Biochemist: The target is a MerR family transcriptional regulator from Streptomyces liangshanensis, and the sequence shown may be one domain of it.
Target sequence: MADLARAAGITVRTVRFYRERGLIAPPRRDGRIAWYDDGHLARLRTIAALLERGHTLNGIADLAAAFEAARTPDGFASALGLDEPTEETPVRLSPEELADHFEGEVTPENLAAALDLGYLAVDGNDIVHISRRLLDASSALVREGVPLAAVLAAAIEVRAHADALADLFVTTLRTHTANPDPDPTTLRPLAQTVVAAELSMALDRKLRPPPSSP
Starting binder, a 66-residue minibinder: MSPRELLIREAEEILARYEDPDDAYPALELLVLDFAEEYGPENLQSFANIARAAFFMARVEQRRRQ

This is the structural model for those sequences.
């Protein structure tokens, strides 16, 4: 640590403080010996440059947290406001596999929108999609000619409606039953059945041609 | 040009300067912080996601050219 601090032109106390804040990676360990490398030095010089430009250490820490937010399954669940794993089945995709699902439509704009929505997380060199069935449905819509940007824009609206429906079901049960904490294993299938049936009937009404059109 | 479109363009320009996208990381961090300061700190996560998207696309292009 002392050699790293000297090379970076800062105190050992400052290096330790940055390490405790998670602003630099932990050292490689060989038994009790901690090894710092050129990557650690480069990181410290970056932090110094950001501070010199007038950014605060808190801002740099917030940035580091933002880059980590959807990096792991735990961070993924936390980013969505979930304390436990979801019922959905995640799918790990290489960059090439993701591009194959949406050929020509994986752009920075669309990828950022999917990250904002919480559908995707980056895990090292791979992408994790939160839900195989959402991935498959989205890919099918694009194959039918719906632009991926439009699929993602619609997904924002679908989420808002799903949130409102979840609130409705939870509130209804809390209001009308003695159980203030409804059992997810009972509520989820019933809510899904009601919503799926109502959506199916709504689609029938909107897609059916008028009766006077033989 | 929207802030998002401008950020994408600037992130892509930064990434184009480096053969290894990992070497662009400090410049991307600076770009995101500068944008968050200019357009509001509540946008930090969204701007970070844009930088991550651009970085990922650069990595995909690097692998394809190999």
């Amino acid at each position: 640590m002392a050699d790293l601090a000297r090379a970076a032109g800062i105190t050992v106390r400052t290096v330790r403080f940055y390490r405790e804040r998670g602003l630099i990676a932990p050292p490689r360990r060989d038994g009790r010996i901690a090894w710092y490398d050129d990557g650690h030095l480069a990181r410290l010089r970056t932090i110094a440059a950001l501070l010199e430009r007038g950014h605060t250490l808190n801002g740099i820490a917030d940035l580091a947290a933002a880059f980590e937010a959807a990096r792991t399954p735990d961070g993924f669940a936390s980013a969505l406001g979930l304390d436990e794993p979801t019922e959905e089945t995640p799918v790990r995709l290489s960059p090439e596999e993701l591009a194959d699902h949406f050929e020509g439509e994986v752009t920075p704009e669309n990828l950022a929108a999917a990250l904002d929505l919480g559908y995707l997380a980056v895990d090292g060199n791979d992408i994790v999609h939160i839900s195989r069935r959402l991935l498959d449905a989205s890919s099918a819509l694009v194959r039918e000619g719906v632009p991926l940007a439009a699929v993602l824009a619609a997904a924002i609206e679908v989420r808002a409606h799903a949130d409102a429906l979840a609130d409705l079901f939870v509130t209804t049960l809390r209001t009308h039953t003695a159980n203030p904490d409804p059992d997810p294993t009972t509520l989820r299938p019933l809510a899904q059945t009601v919503v799926a049936a109502e959506l199916s009937m709504a689609l029938d009404r909107k897609l059916r041609p008028p009766p006077s059109s033989p | 040009m929207s802030p998002r479109e401008l950020l994408i363009r600037e992130a892509e320009e930064i990434l184009a300067r480096y053969e290894d996208p990992d070497d662009a990381y400090p410049a991307l961090e600076l770009l995101v912080l500068d944008f968050a300061e200019e357009y509001g700190p509540e946008n930090l996560q969204s701007f970070a996601n844009i930088a991550r998207a651009a970085f990922f696309m650069a990595r995909v292009e690097q692998r394809r050219r190999q």
The structures here are modelled, and the verdicts come from predicted interface scores, not from measured affinities. The starting design is the first incumbent. How does predicted affinity change with N43L, on the binder's third helix?

Structural biologist: Predicted affinity falls. Asn43 has no steady contact with the target in the incumbent, and the model doesn't settle on a reliable placement for the variant. The contacts therefore don't explain the loss. The starting design remains the incumbent.

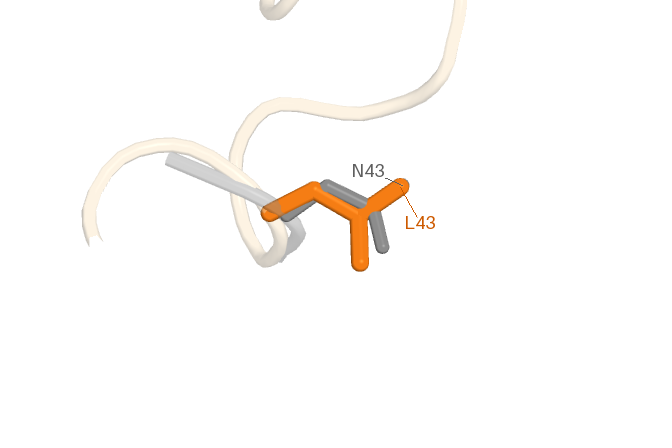
Close-up of N43L, with the old side chain in gray and the new one in orange; no target residue is close enough to be drawn in blue. Each close-up shows one of several predicted models, with close polar atoms joined by dashes; the text follows the consensus of the predictions, so the two can differ.

Biochemist: Next is a pair on the second helix, Y25R with P26D. Does this variant outperform the incumbent at binding?

Structural biologist: No, it is predicted to underperform by a wide margin. In the incumbent, Tyr25 rests against the target's Phe67 and Pro26 against its Thr46. Both replacements bring charge to spots where uncharged side chains make contact, which probably suits them poorly. The variant's own pose is too uncertain to read, and the two effects can't be separated.

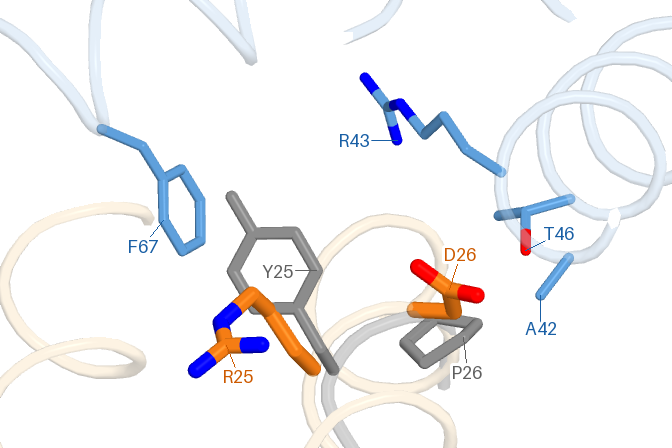
Close-up of Y25R and P26D, laid onto the earlier design's pose, with the target's Ala42, Arg43, Thr46 and Phe67.

Biochemist: On the first helix, does E13R reduce binding to the target?

Structural biologist: Yes, the prediction is that it reduces it. Glu13 touches nothing on the target consistently, and Arg13 has no trustworthy modelled position. The replacement reverses a charge, but no interface contact shows why that should matter.

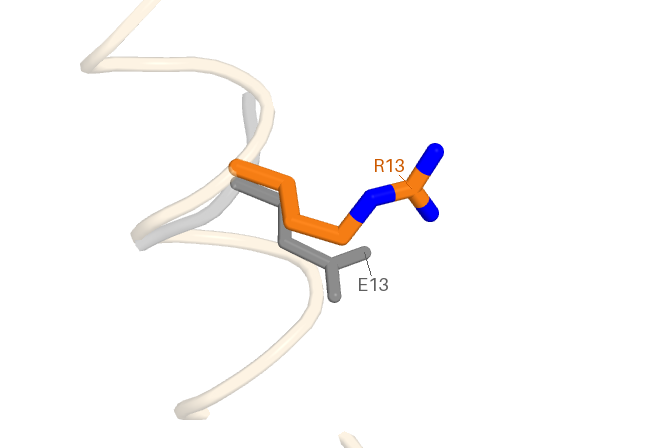
Close-up of E13R; no target residue is close enough to be drawn.

Biochemist: Two third-helix positions change together in Q45F, M57Y. What happens to predicted affinity?

Structural biologist: It falls, and steeply. Gln45 lies against the target's Ala66, and its side chain hydrogen-bonds to that residue's backbone. Met57 sits among the target's Val106, Pro108 and Leu111. Phe45 can't make a side-chain hydrogen bond, so losing that bond may be part of the cost. With no dependable pose, Tyr57's share stays unknown.

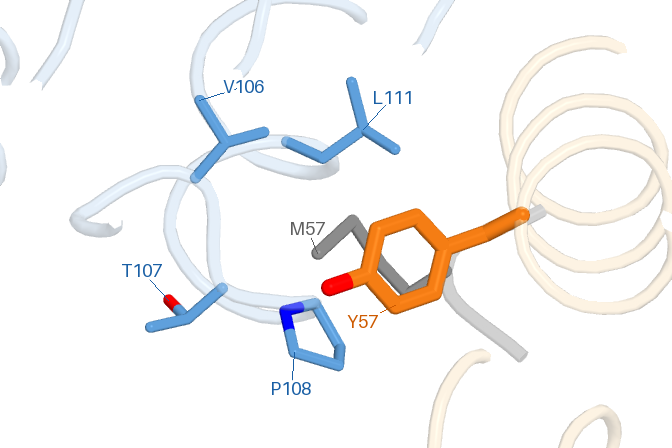
Close-up of M57Y, with the target's Val106, Thr107, Pro108 and Leu111.

Biochemist: Now V32L on helix two, with S46K on helix three. Does the variant beat the incumbent?

Structural biologist: No, it is expected to do far worse. Val32 packs against the target's Leu63, while Ser46 is only marginally in reach of its Asp116. Lys46 carries the opposite charge to Asp116, so repulsion between those two is an unlikely cause. The new interface isn't modelled with confidence, and the contacts leave the result unexplained.

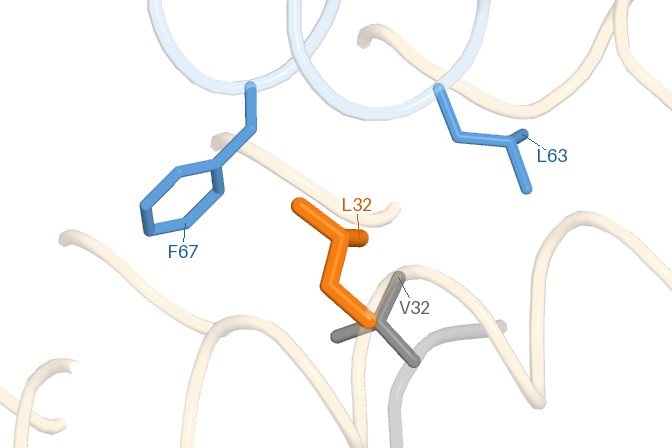
Close-up of V32L, with the target's Leu63 and Phe67.

Biochemist: E29L stands alone, on helix two. Does it reduce binding?

Structural biologist: Yes, by prediction it does. Glu29 forms a salt bridge with the target's Arg43 and also packs on its Leu63. Leucine has no charge to offer Arg43, so the lost salt bridge is the likely reason, although the variant's pose is unclear.

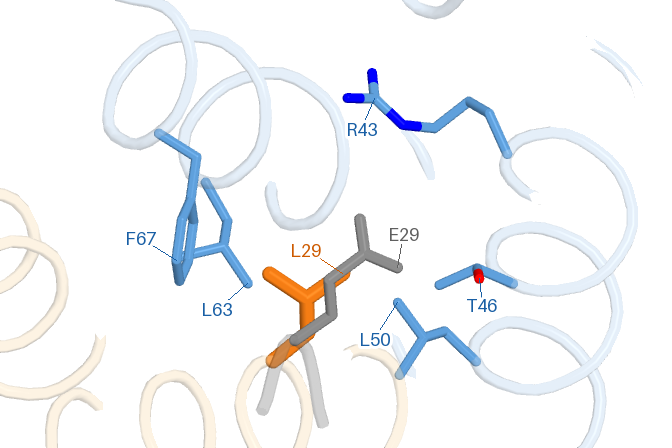
Close-up of E29L, with the target's Arg43, Thr46, Leu50, Leu63 and Phe67.

Biochemist: The next pair is conservative: I8V on helix one and D34E on helix two. How does predicted affinity respond?

Structural biologist: It drops sharply. Ile8 packs on the target's Pro108 and Glu109. Asp34 pairs with the target's Arg53 in a salt bridge and hydrogen-bonds to its His55. Nonpolar character and negative charge are both preserved, so side-chain size may be what matters. The model gives no firm pose to test that, or to divide the blame.

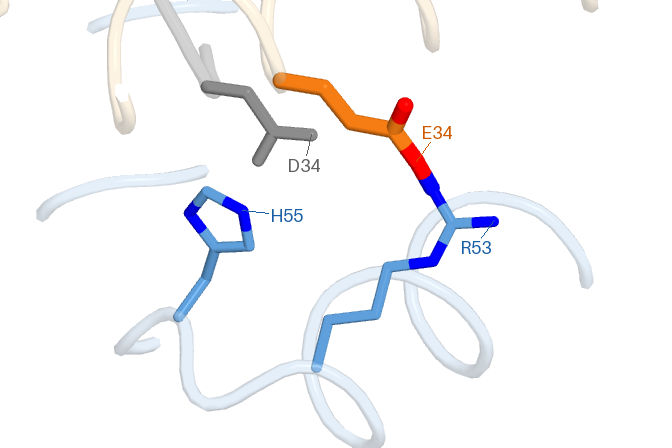
Close-up of D34E, with the target's Arg53 and His55.

Biochemist: Then V32N, N49Y, on helices two and three. Does this one outperform the incumbent?

Structural biologist: No, it is predicted to be much weaker. Val32 offers the target's Leu63 a nonpolar partner, and a polar asparagine is probably a poorer one. Asn49 packs on the target's Leu115 and hydrogen-bonds to its Asp116. What Tyr49 does there can't be read, so either replacement could be responsible.

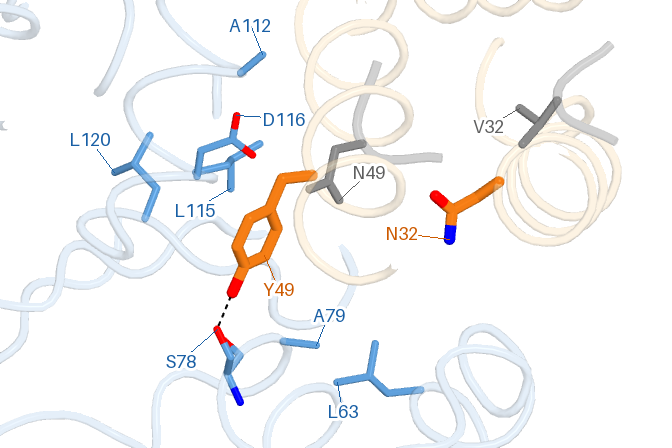
Close-up of N49Y and V32N, with the target's Leu63, Ser78, Ala79, Ala112, Leu115, Asp116 and Leu120.

Biochemist: I50T is a single replacement in the middle of helix three. Does it reduce binding to the target?

Structural biologist: No, it is predicted to increase it, and by a large margin. Ile50 packs on the target's Ala112, and Thr50 still does. Around it, the binder's Arg4 gains contact with Ala112, Leu44 reaches the target's Ala66, and Ser46 now hydrogen-bonds to Asp116. Perhaps the smaller side chain lets its neighbors settle closer. As the only change, I50T earns the credit and is carried forward in the new incumbent.

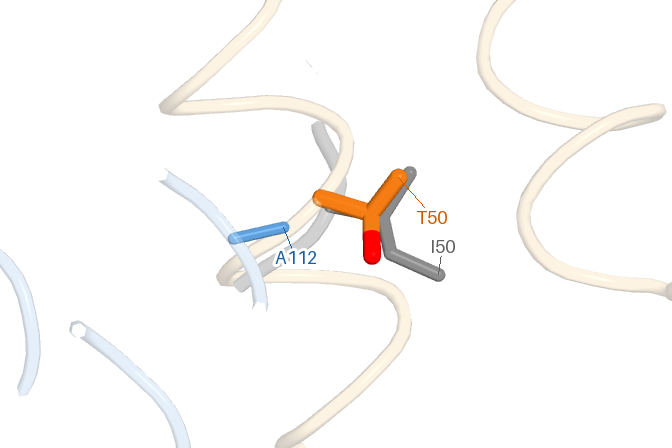
Close-up of I50T, with the target's Ala112.

Biochemist: On that Thr50 background, what does D34G, S46A do to predicted affinity?

Structural biologist: Predicted affinity falls a long way. Asp34 holds a salt bridge with the target's Arg53, and Ser46 a hydrogen bond with its Asp116. Neither glycine nor alanine has a side chain able to replace those interactions, which is a plausible reason. The pose is unreliable, and the pair can't be split. The Thr50 design stays.

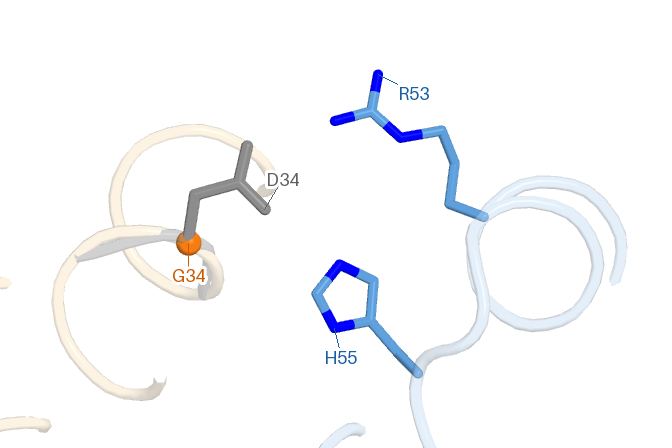
Close-up of D34G, laid onto the earlier design's pose, with the target's Arg53 and His55.

Biochemist: Helix three again, with L44F and R52K. Does the variant outperform the incumbent?

Structural biologist: No, the prediction is that it underperforms. Phe44 keeps Leu44's contacts with the target's Asp62 and Leu63 but loses Ala66. Arg52 packs on the target's Phe67 and Arg71, despite sharing Arg71's positive charge; Lys52 instead hydrogen-bonds to the backbone of Ala66. Gln45 loses its own contacts with Ala66, and Leu30 its packing on Arg53. The overall loss of packing probably outweighs the new bond, but neither replacement can be singled out.

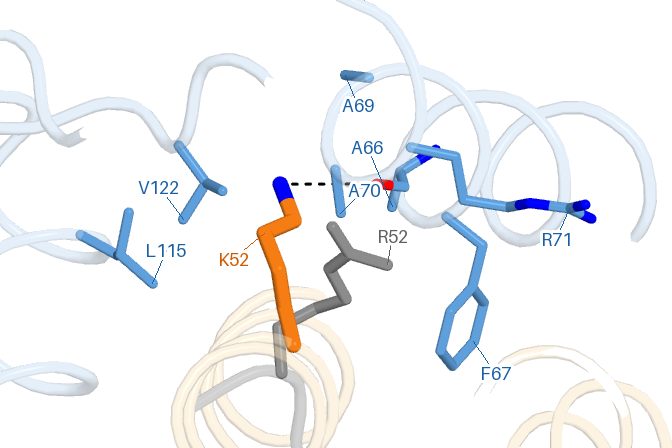
Close-up of R52K, with the target's Ala66, Phe67, Ala69, Ala70, Arg71, Leu115 and Val122.

Biochemist: A27D on helix two comes with F56W on helix three. Does the pair reduce binding?

Structural biologist: No, it is predicted to increase it. Phe56 packs on the target's Pro95, Leu111, Val122 and Ile127. Trp56 keeps all four, adds Leu98 and Asn125, and hydrogen-bonds to Asn125's backbone. Its larger aromatic surface plausibly helps, though some contacts elsewhere are lost, including Arg59's hydrogen bond to Asn125. Residue 27 touches nothing steadily before or after, but its contribution isn't isolated. Both replacements are carried forward.

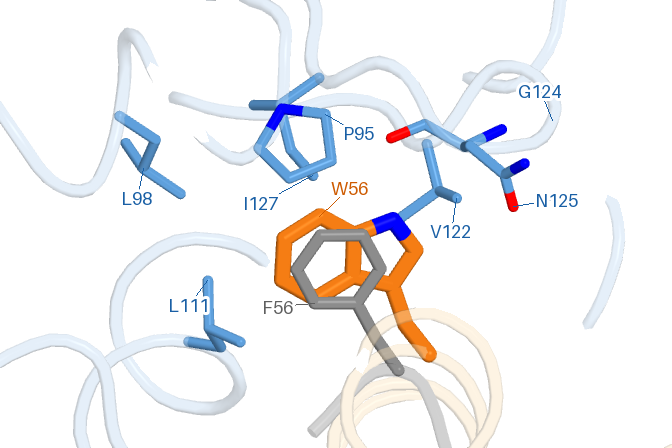
Close-up of F56W, with the target's Pro95, Leu98, Leu111, Val122, Gly124, Asn125 and Ile127.

Biochemist: With Trp56 in place, how does I8L, W56K change predicted affinity?

Structural biologist: Predicted affinity collapses. Trp56 fills that largely nonpolar patch, and Ile8 packs on the target's Pro108 and Glu109. Lysine brings a charge and no aromatic ring, so it is probably a poor substitute at 56. The variant has no convincing pose, and Leu8 may also contribute.

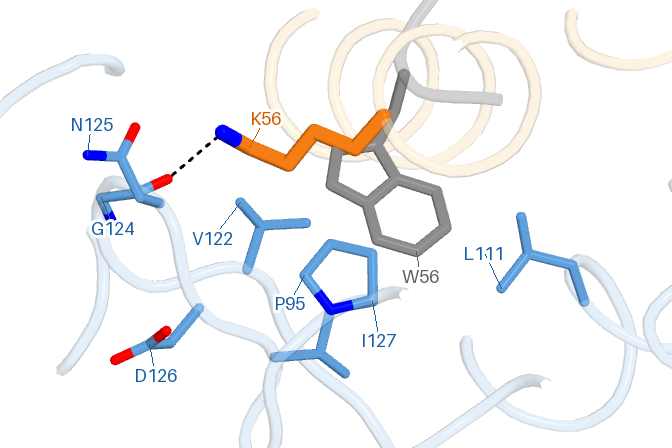
Close-up of W56K, with the target's Pro95, Leu111, Val122, Gly124, Asn125, Asp126 and Ile127.

Biochemist: E29K and N49Q come next, on helices two and three. Is the variant better than the incumbent?

Structural biologist: No, it is modelled as far worse. Glu29 has its salt bridge with the target's Arg43, and Lys29 would set two positive charges near each other, a likely source of repulsion. Asn49 packs on Leu115 and hydrogen-bonds to Asp116, both on the target. Whether the longer Gln49 can do the same isn't visible, and its share of the loss is unknown.

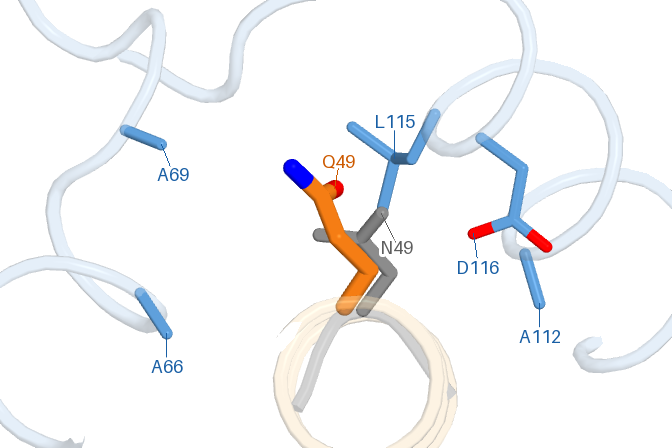
Close-up of N49Q, laid onto the earlier design's pose, with the target's Ala66, Ala69, Ala112, Leu115 and Asp116.

Biochemist: Two helix-two side chains are trimmed in Y25L, V32A. Does that reduce binding?

Structural biologist: No, predicted binding holds at about the same level. Leu25 loses Tyr25's contact with the target's Phe67, and Ala32 only grazes the Leu63 and Phe67 that Val32 packs on. Pro26 also lets go of Thr46. Meanwhile, Glu29 gains contact with Phe67 and Glu37 with His55, which may offset the losses. The incumbent is kept.

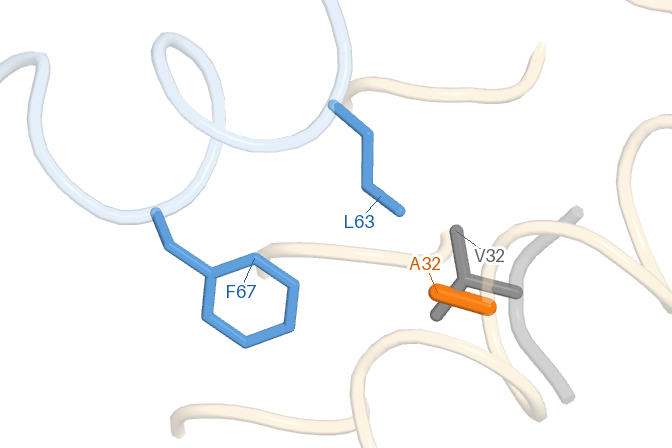
Close-up of V32A, with the target's Leu63 and Phe67.

Biochemist: What happens to predicted affinity with I8L, E29D?

Structural biologist: It falls heavily. Leu8 still packs on the target's Pro108 and Glu109. Asp29, however, loses both the salt bridge with Arg43 and the packing on Leu63. It has the same charge as glutamate but is shorter, so it may simply not reach. Arg4 and Thr50 also lose Ala112, and Leu33 loses Leu63. The contacts point towards position 29, without clearing Leu8.

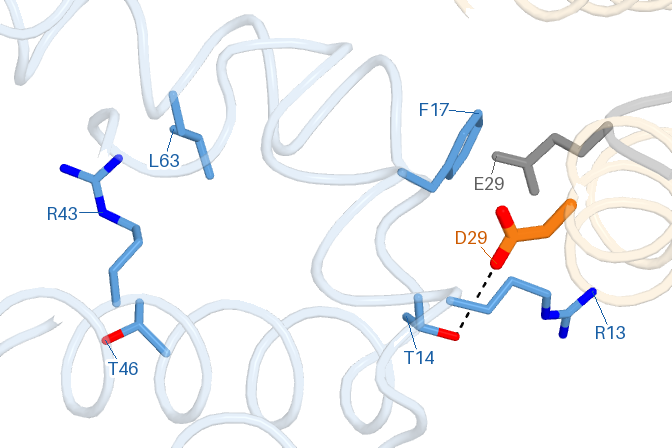
Close-up of E29D, with the target's Arg13, Thr14, Phe17, Arg43, Thr46 and Leu63.

Biochemist: R52I and F55Q both lie on helix three. Does this variant outperform the incumbent?

Structural biologist: Yes, it is predicted to outperform it. Arg52 packs on the target's Phe67 and hydrogen-bonds to the backbones of Phe67, Ala69 and Val122. Ile52 gives up those bonds and packs on Phe67, Ala70 and Val122, where a nonpolar side chain is plausibly a better match. Residue 55 has no steady contact either way, so its effect is unresolved. Both replacements are carried forward.

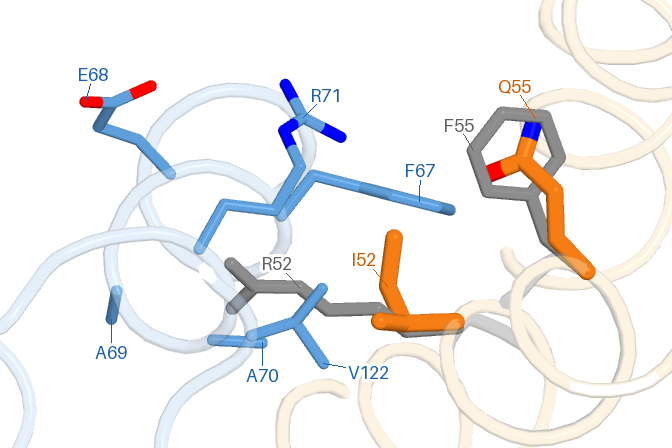
Close-up of R52I and F55Q, with the target's Phe67, Glu68, Ala69, Ala70, Arg71 and Val122.

Biochemist: Which design finishes as the overall best?

Structural biologist: That last one, which combines I50T, A27D, F56W, R52I and F55Q. It is predicted to be far better than the starting design, with a confidently modelled interface.
Final binder sequence: MSPRELLIREAEEILARYEDPDDAYPDLELLVLDFAEEYGPENLQSFANTAIAAQWMARVEQRRRQ

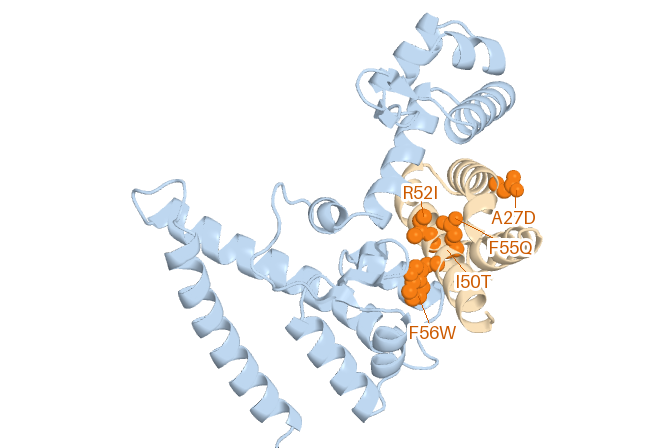
The whole final complex, with the target in pale blue, the binder in pale orange and the side chains that differ from the start as orange spheres.

Biochemist: So what does this target want from a binder?

Structural biologist: The predictions favor a third helix that is mostly nonpolar where it meets the target. Position 56 wants a broad aromatic side chain against Pro95, Leu98, Leu111, Val122 and Ile127, and lysine there looks unwise. Position 50 favors threonine over isoleucine beside Ala112, the clearest lesson because that replacement was tested alone. Position 52 appears to prefer isoleucine near Phe67, Ala70 and Val122, though the evidence comes from paired changes.

Around that core, charge and reach matter. Glu29 suits Arg43: leucine alone is predicted to be worse, and lysine and aspartate both appear in pairs that fail badly. Asp34 faces Arg53, and pairs containing glutamate or glycine there also do badly. Gln45, Ser46 and Asn49 supply hydrogen bonds worth keeping, although their replacements were never tested alone. Position 32 seems to tolerate alanine, while leucine and asparagine appear only in losing pairs. Position 25 seems to tolerate leucine, but arginine appears in a losing pair.

Finally, a residue without target contact isn't automatically free to change. N43L and E13R are both predicted to weaken binding, for reasons the contacts don't reveal.